The target is an ABM domain-containing protein.

Target sequence: MYARIVQVPLQPGAAEKATTYFRDTVGPALKQQTGFLNSRFLVNTDTNRCLMVTLWESAETRTAAETSGFLQNVLQHMKPFFAGLPTVDYYDVAVQVA

Starting nanobody, numbered sequentially along the chain: EVQLVESGGGLVQPGGSLRLSCAASGFTFSGYNMSWVRQAPGKGLEWVATIDSQVDMTDYVDSVKGRFTISRDNAKKSLYLQMNSLRAEDTAVYYCAKLSGKTNRIDSRGQGTLVTVSS

Folding the sequences together gives this model.
């Protein structure tokens, strides 16, 4: 299981709109991606920062979602909510407790 | 291993233009934010500009805003700096820098390319 995490500060007051957009538009589109497992949209209301977490079956399917431009297009549409530059990092999921 | 190779520096008159290039290898270029930094003779390292890896958002030091444009081409694994309206104070060695995904701090940089702005 392979994670891609985007961290970004949000514009003042944008957290609710970003949450709605992720739920209503990004979520359904993610479900159609080959190898997509699940996602979390996390918001820290004290710092007004968010994490966009996507989990993938393989490093190859995670990479394909990037090289196709799908993940970048998601962020392009969310860019009006950003107050600063996003950062991206990649993880292997070592442990999952459910 | 990470390699960053800058090019395009040279001697230019005040008011002139140069375009710097950086060829990247040894890492997944499209996954990292990238910066240009510079060091003037006898001075410390100064941050110039940053571009993010995902949506091409940019940020610049105030002294270059409106004159310099950072850009990237992920397919060519290349970073660029278009420098217009050059001034004597822009004279420096310019470095291409890879930023850490975790801390957004300089992780690696190249050997630099010299820009001299002189009449």
């Amino acid at each position: 299981m392979y994670a891609r995490i985007v961290q970004v500060p949000l514009q003042p007051g944008a957290a609710e709109k970003a949450t709605t957009y992720f739920r209503d538009t990004v979520g359904p589109a993610l479900k159609q991606q080959t190898g997509f497992l699940n996602s979390r949209f996390l918001v820290n209301t004290d710092t007004n920062r968010c994490l966009m977490v996507t989990l993938w079956e393989s490093a190859e399917t995670r990479t394909a979602a990037e090289t196709s431009g799908f993940l970048q297009n998601v962020l392009q549409h969310m860019k009006p909510f950003f107050a600063g530059l996003p950062t991206v990092d990649y993880y292997d999921v070592a442990v999952q407790v459910a | 291993e990470v390699q960053l190779v800058e090019s395009g520096g040279g001697l230019v008159q005040p008011g002139g233009s140069l375009r710097l290039s950086c060829a990247a290898s040894g890492f997944t270029f499209s996954g990292y934010n990238m910066s240009w930094v510079r060091q003037a003779p006898g001075k410390g390292l100064e941050w110039v500009a940053t571009i993010d890896s995902q949506v091409d958002m940019t940020d610049y030091v105030d002294s270059v805003k409106g004159r310099f444009t950072i850009s990237r081409d992920n397919a060519k694994k290349s970073l660029y700096l278009q420098m217009n309206s050059l001034r004597a104070e822009d004279t420096a060695v310019y470095y291409c820098a890879k930023l850490s995904g975790k801390t957004n701090r300089i992780d690696s940089r190249g050997q630099g390319t010299l820009v001299t702005v002189s009449s």

All structures and effects on binding are computed rather than measured, and reflect how a prediction judges the interface.

## S53Y with M57Y

Binder S53 grazes target V88, while binder M57 rests against target K79, F82, G84 and L85. How does the S53Y and M57Y mutant fare against the parent, meaning the best design so far?

It is predicted to fare worse, so the starting design remains the parent. No reliable bound arrangement emerges. Two added aromatic rings may crowd the binder's CDR2 loop, though this pair cannot show what each costs.

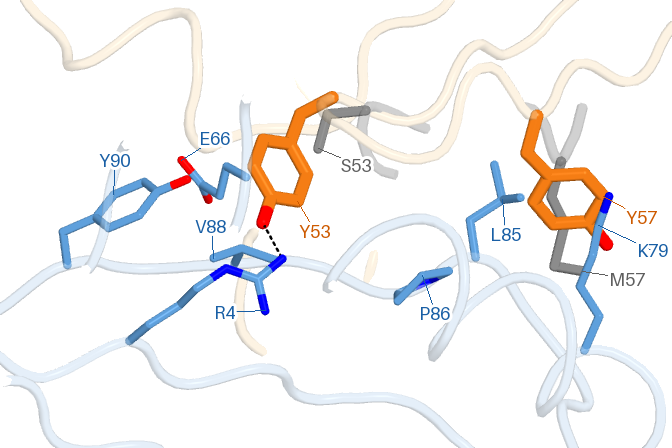
S53Y and M57Y near target K79, L85, P86 and V88, with old side chains in gray, new ones in orange and target residues in blue. In every panel, a dashed line is a polar contact in that particular model; some don't hold up in repeat predictions, and the text doesn't count them.

## V55G

Binder V55 lies against target L75, Q76 and K79, and makes a backbone hydrogen bond to that lysine. Can the V55G mutant out-bind the parent?

No, it is predicted to fall short, and its placement on the target is uncertain. Glycine removes the branched side chain that meets the target helix and makes the backbone more flexible, either of which could explain the loss.

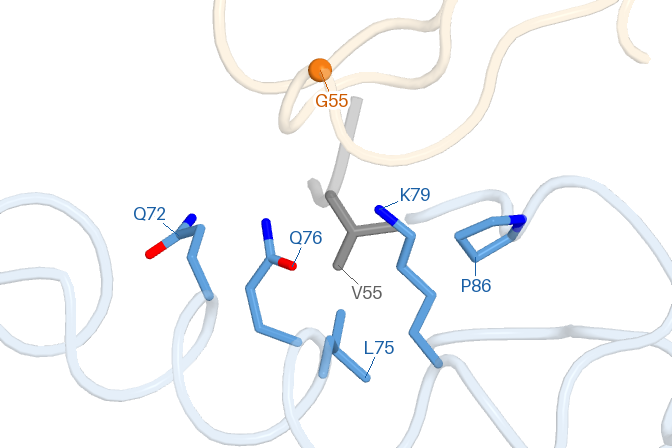
V55G overlaid on the parent's pose, beside target L75, Q76 and K79.

## M57Y

With binder M57 spanning target K79, F82, G84 and L85, how would you characterise the impact of M57Y alone on the bound state?

The modelled bound state is destabilised, and the new contacts cannot be read with confidence. M57Y is therefore harmful even without S53Y. A flexible methionine can probably follow this surface in a way that a rigid ring cannot.

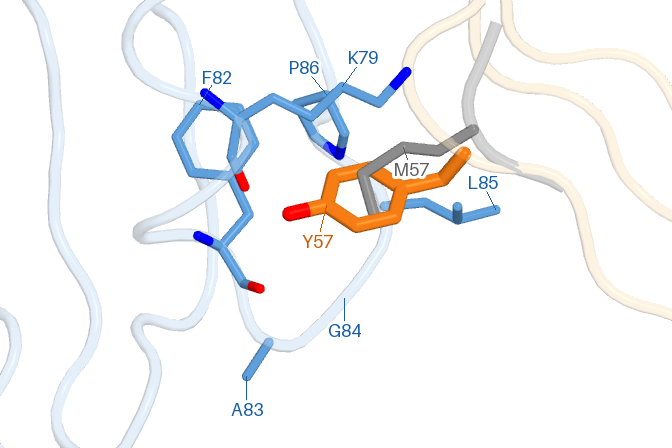
M57Y superimposed on the parent's pose, with target K79, F82, G84 and L85.

## Q54R with T58H

Binder Q54 hydrogen-bonds to target R4 and Q72 and leans on L75 and V88, while binder T58 skims target L85. Do Q54R and T58H together make the association less stable?

Yes, the predicted association becomes less stable, with no dependable binding geometry. Arginine would bring a positive charge close to target R4, a plausible source of repulsion, but T58H may also contribute.

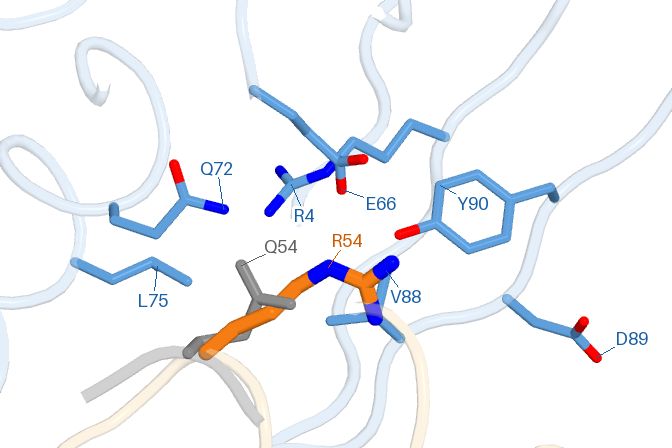
Q54R laid onto the parent's pose, among target R4, E66, Q72, L75 and V88.

## Q54F

Q54F puts an aromatic ring in place of the binder glutamine that bonds to target R4 and Q72. Keep or toss?

Toss, as predicted binding worsens. The mutant finds no convincing position on the target. Phenylalanine might suit the hydrophobic target residues L75 and V88, but it is bulkier and cannot reproduce the amide's hydrogen bonds, which probably matters more.

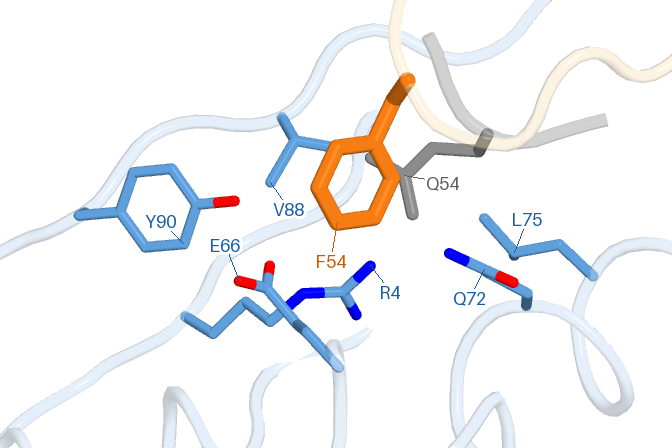
Q54F with target R4, Q72, L75 and V88.

## G31A

Binder G31, in CDR1, only brushes target V88 and Y90. How does the G31A mutant compare with the parent?

It fares about equally in the prediction and is not carried forward. Alanine makes the same faint contacts, suggesting that a methyl group fits here but reaches too little of the target to help.

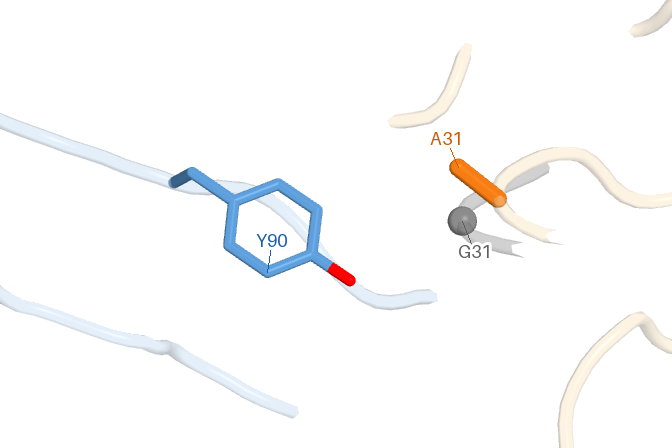
G31A beside target Y90.

## Q54Y

Q54Y exchanges the binder amide that bonds to target R4 and Q72 for a ring bearing a hydroxyl. Can this mutant out-bind the parent?

No, its computed binding falls short, and no trustworthy complex forms. Tyrosine can make hydrogen bonds, but its hydroxyl sits at the far end of a rigid ring, probably in the wrong place to stand in for glutamine.

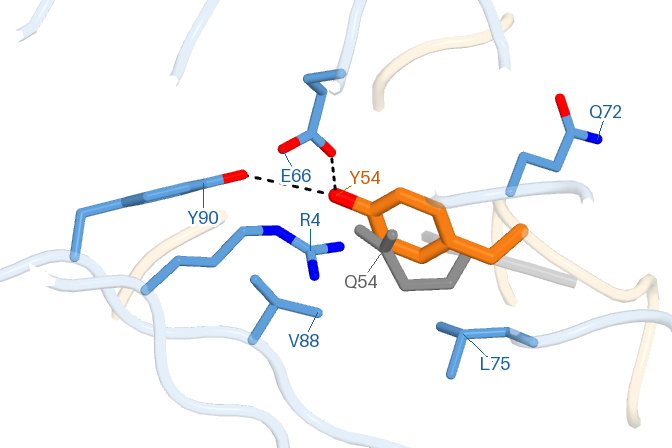
Q54Y among target R4, E66, Q72, L75 and V88.

## D56I with G101N

Binder D56, in CDR2, has no lasting contact with the target, and binder G101, in CDR3, skims target T87, V88 and D89. What do D56I and G101N do to the bound state?

The modelled bound state is stabilised, and this mutant becomes the parent. I56 settles against target L75, Q76 and P86 and makes a backbone hydrogen bond to K79, while binder N101 bonds to the backbone of target V88. Binder V55 gives up its packing against target L75 and Q76, and binder Q54 now reaches target Q72 through a backbone hydrogen bond instead.

Isoleucine plausibly suits this partly hydrophobic patch better than a charged aspartate, and asparagine offers the target strand a polar partner. Because they arrive together, neither can take the credit alone.

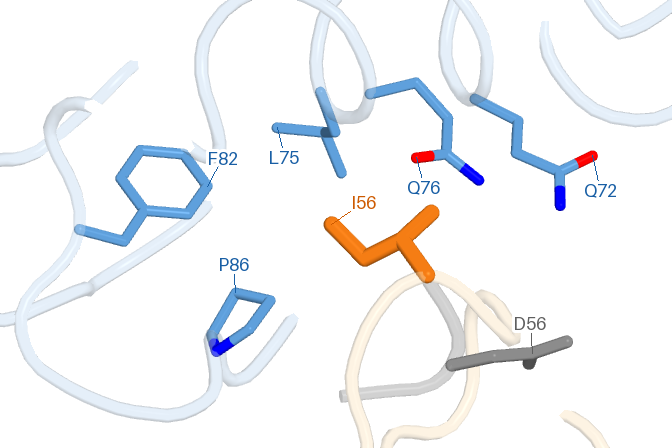
D56I with target Q72, L75, Q76, F82 and P86.

## V55P

In the new parent, binder V55 has only glancing contact with target Q72 and Q76. Does V55P make the association less stable?

No, it is predicted to become more stable, and V55P is carried forward. The backbone at P55 hydrogen-bonds to target Q72. Proline may hold the loop in a shape suited to binding, which would also fit the loss with flexible glycine in the starting design.

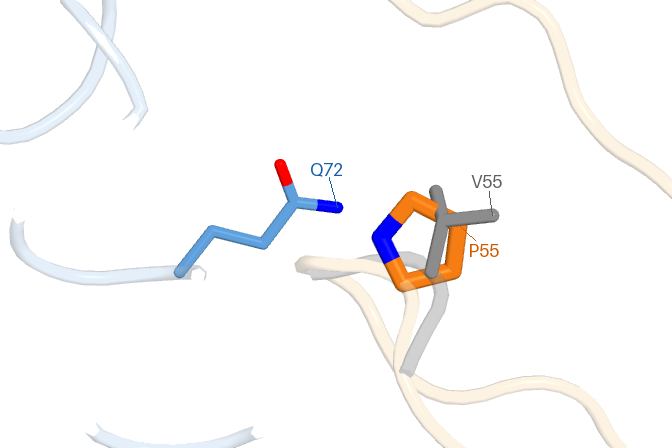
V55P next to target Q72.

## I51W

I51W enlarges a binder CDR2 residue that makes only marginal contact with target L85. Keep or toss, as far as binding goes?

Toss, because predicted binding worsens sharply. The mutant cannot be placed reliably, so contacts do not explain the loss. One possibility is that tryptophan disrupts the nanobody's own packing at the base of the loop.

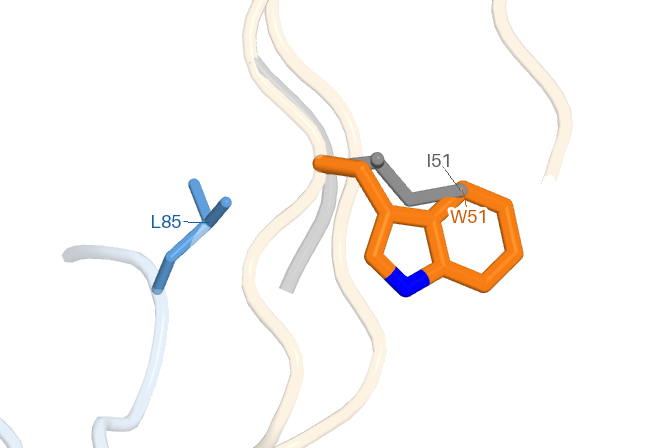
I51W overlaid on the parent's pose, near target L85.

## Q54D

Binder Q54 still hydrogen-bonds to target R4 and lies against L75 and V88. How does the Q54D mutant fare beside the parent?

It is predicted to fare far worse, with no well-defined bound position. A negative charge might seem a natural partner for target R4, but aspartate is one carbon shorter. It may fail to reach the arginine while leaving its charge near hydrophobic side chains.

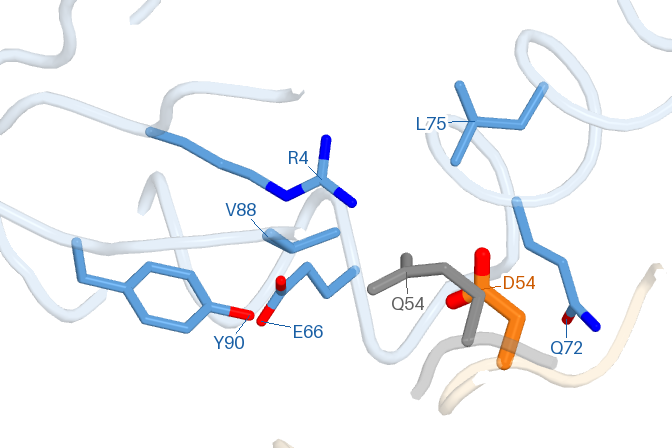
Q54D with target R4, E66, Q72, L75 and V88.

## S53M with N101L

Binder S53 lightly touches target V88, and binder N101 hydrogen-bonds to that residue's backbone. Can a mutant carrying S53M and N101L out-bind the parent?

No, it falls far short in the prediction, and how it would dock is unclear. Leucine's side chain cannot make the hydrogen bond, and methionine may overfill the space around serine. Their separate effects are unknown.

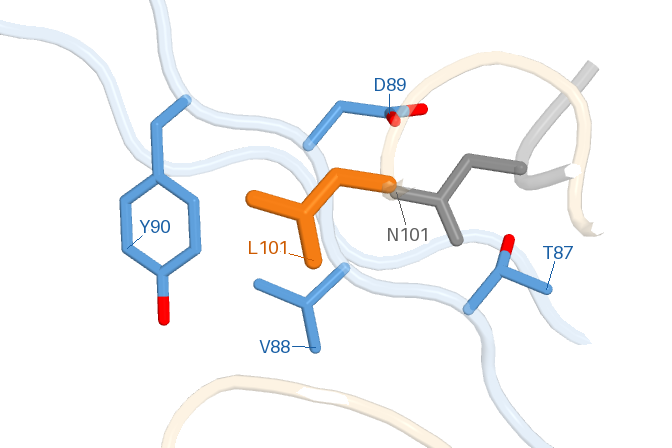
N101L alongside target T87, V88, D89 and Y90.

## T50Q

Binder T50, at the start of CDR2, sits against target L85. How does T50Q affect the bound state?

The computed stability is essentially unaltered, and the parent retains threonine. Q50 still meets target L85, binder I56 gains contact with target K79, and binder N101 loses its bond to the target V88 backbone. These shifts may cancel out, or that bond may contribute little.

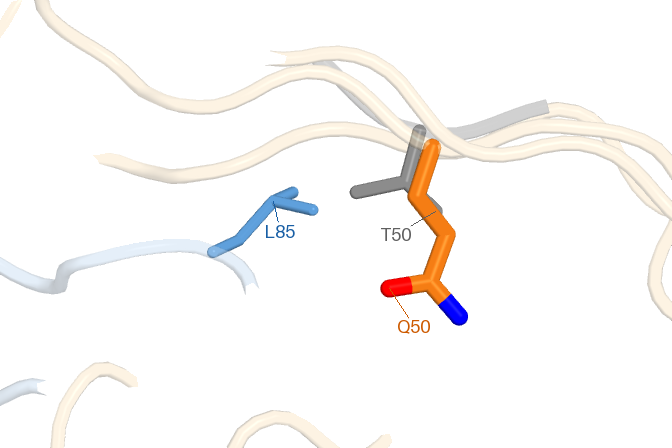
T50Q beside target L85.

## M57F

Binder M57 continues to cover target K79, F82, G84 and L85. Does M57F make the association less stable?

Yes, the predicted association is much less stable. F57 retains target G84 and L85 and adds P86, but loses K79 and F82. Elsewhere, binder I56 picks up target Q72, and binder N101 moves its hydrogen bond from target V88 to D89. Together with the tyrosine result, this suggests that the site needs methionine's reach and flexibility as well as hydrophobicity.

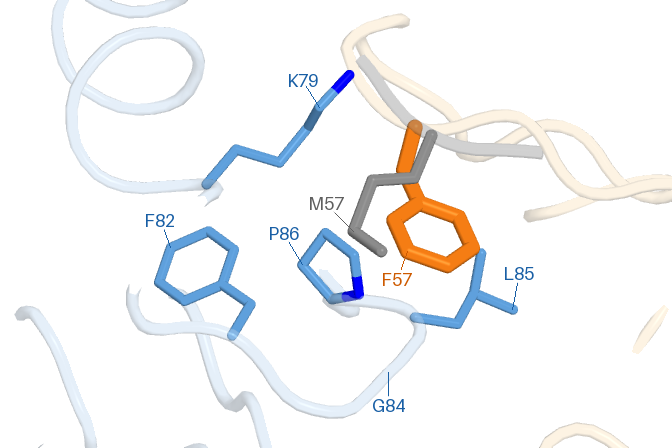
M57F with target K79, F82, G84, L85 and P86.

## I51M

I51M puts an unbranched side chain where the binder's isoleucine just grazes target L85. Keep or toss?

Either would do, since predicted binding is about the same, and the parent stays as it is. M51 touches target L85 just as lightly. This position seems to accept a hydrophobic residue of similar size, though not the bulk of tryptophan.

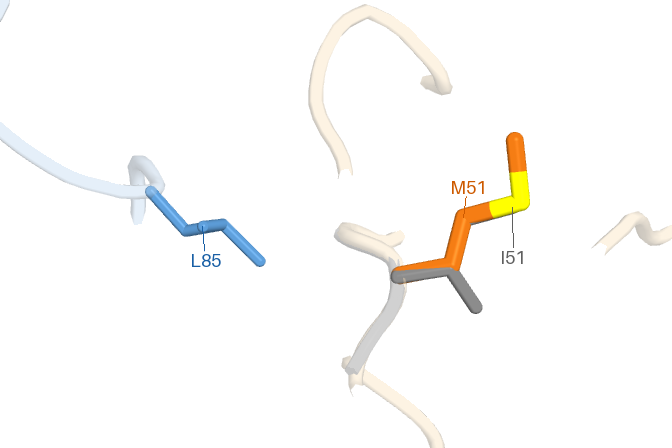
I51M near target L85.

## G31H

Binder G31 still only skims target V88 and Y90. Briefly, how does the G31H mutant fare compared with the parent?

It is predicted to fare far better and becomes the new parent. H31 packs against target Y90. Its ring probably spans a gap that alanine's methyl cannot, giving the tyrosine a broad surface to rest on.

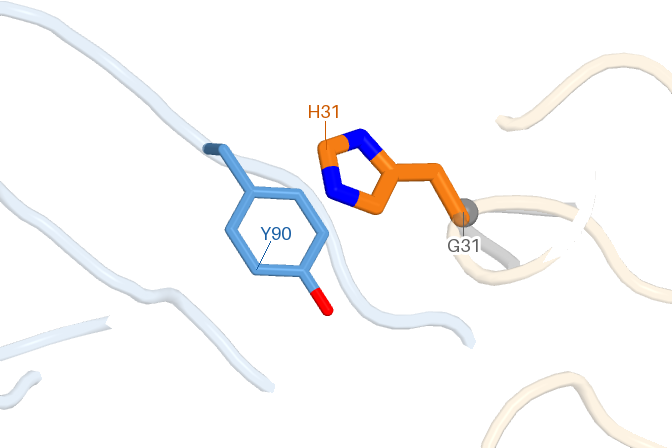
G31H beside target Y90.

## T58Q

Binder T58 makes only slight contact with target L85. Can the T58Q mutant out-bind the parent?

No, the prediction is a tie, and threonine stays. Q58 likewise just brushes target L85, so the longer side chain appears to find nothing useful at this edge of the interface.

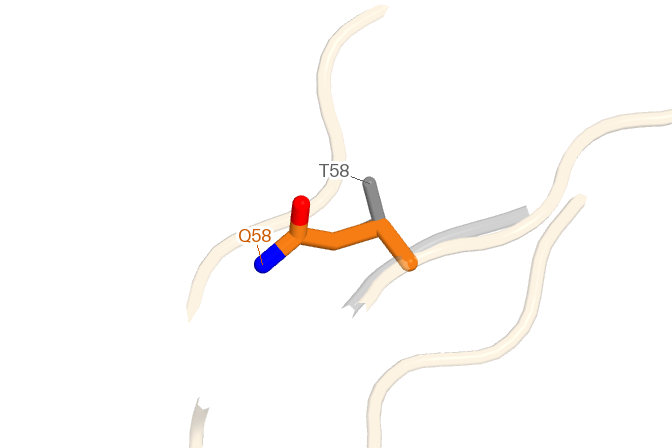
T58Q, with no target residue close enough to be drawn.

## D52P with Q54M

Binder D52 lies against target L85 and P86, while binder Q54 bonds to target R4 and contacts L75 and V88. How would you describe the impact of D52P and Q54M on the bound state?

The modelled bound state is strongly destabilised, and neither substitution is kept. P52 preserves the aspartate's contacts, but M54 leaves target R4 and V88 to lie against E66, Q72 and L75. Binder P55 loses its bond to target Q72, and binder I56 and M57 part from target P86 and F82, respectively. The missing amide, a loop reshaped by proline, or both could be responsible.

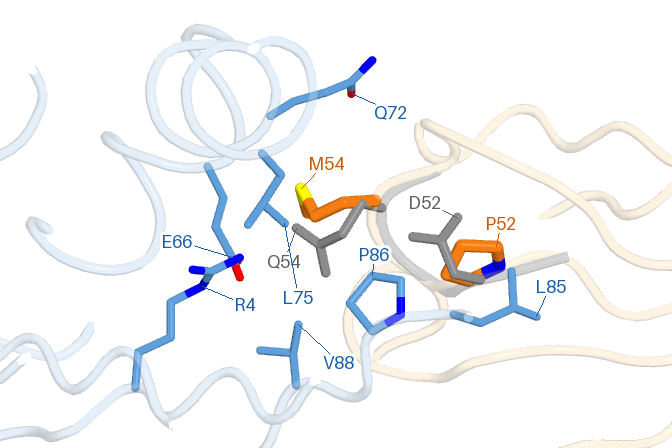
D52P and Q54M with target R4, E66, Q72, L75, L85 and P86.

## Q54D with M57F

Binder Q54 engages target R4, L75 and V88, and binder M57 stretches across target K79, F82, G84 and L85. Does combining Q54D and M57F make the association less stable?

Yes, it is expected to be far less stable, so the parent stands. D54 rests only on target Q72, and F57 again trades target K79 and F82 for P86. Each substitution is unfavorable alone, and neither appears to compensate for the other.

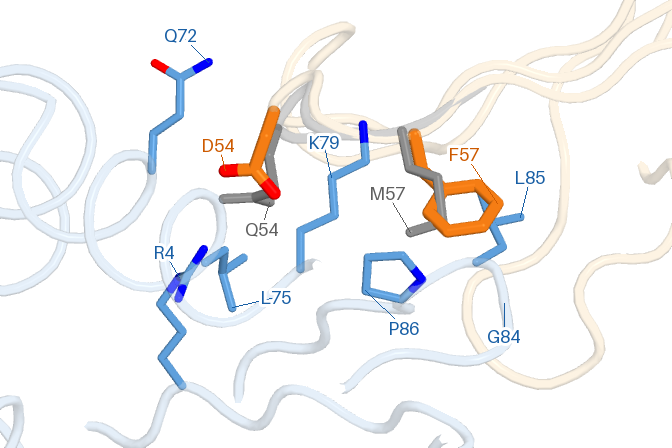
Q54D and M57F with target R4, Q72, K79, G84, L85 and P86.

## The resulting design

The best design overall carries G31H, V55P, D56I and G101N. It is predicted to bind far better than the starting nanobody, and its interface is modelled with confidence.

Final sequence: EVQLVESGGGLVQPGGSLRLSCAASGFTFSHYNMSWVRQAPGKGLEWVATIDSQPIMTDYVDSVKGRFTISRDNAKKSLYLQMNSLRAEDTAVYYCAKLSNKTNRIDSRGQGTLVTVSS

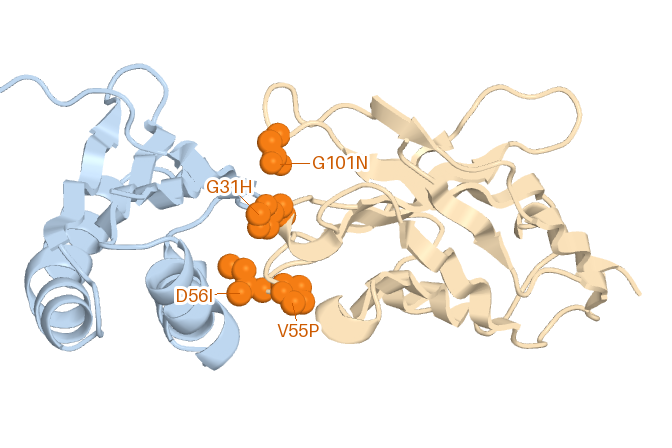
The whole final complex, with the target in pale blue, the binder in pale orange and the side chains that differ from the start as orange spheres.

## What does this target want from a binder?

The predictions favor an interface centred on CDR2. Glutamine at binder position 54 bonds to target R4 while fitting against L75 and V88, and flexible methionine at 57 covers target K79, F82, G84 and L85. Between them, proline at 55 probably steadies the loop, and hydrophobic isoleucine at 56 meets target L75, Q76, F82 and P86. Binder T50 and D52 add packing around target L85.

In CDR1, the predictions favor a histidine ring at 31 against target Y90, while binder N33, never varied, bonds to the backbone of target P86. In CDR3, asparagine at 101 lies against target T87 and D89 and bonds to the V88 backbone, although its benefit is seen only together with I56.

The substitutions to avoid are aromatic rings at binder positions 54 and 57, aspartate at 54, glycine at 55 and tryptophan at 51. Larger residues at 53, proline at 52, arginine or methionine at 54, histidine at 58 and leucine at 101 are suspect, but appear only in pairs. Glutamine at 50 or 58, methionine at 51 and alanine in place of G31 are tolerated without any predicted gain.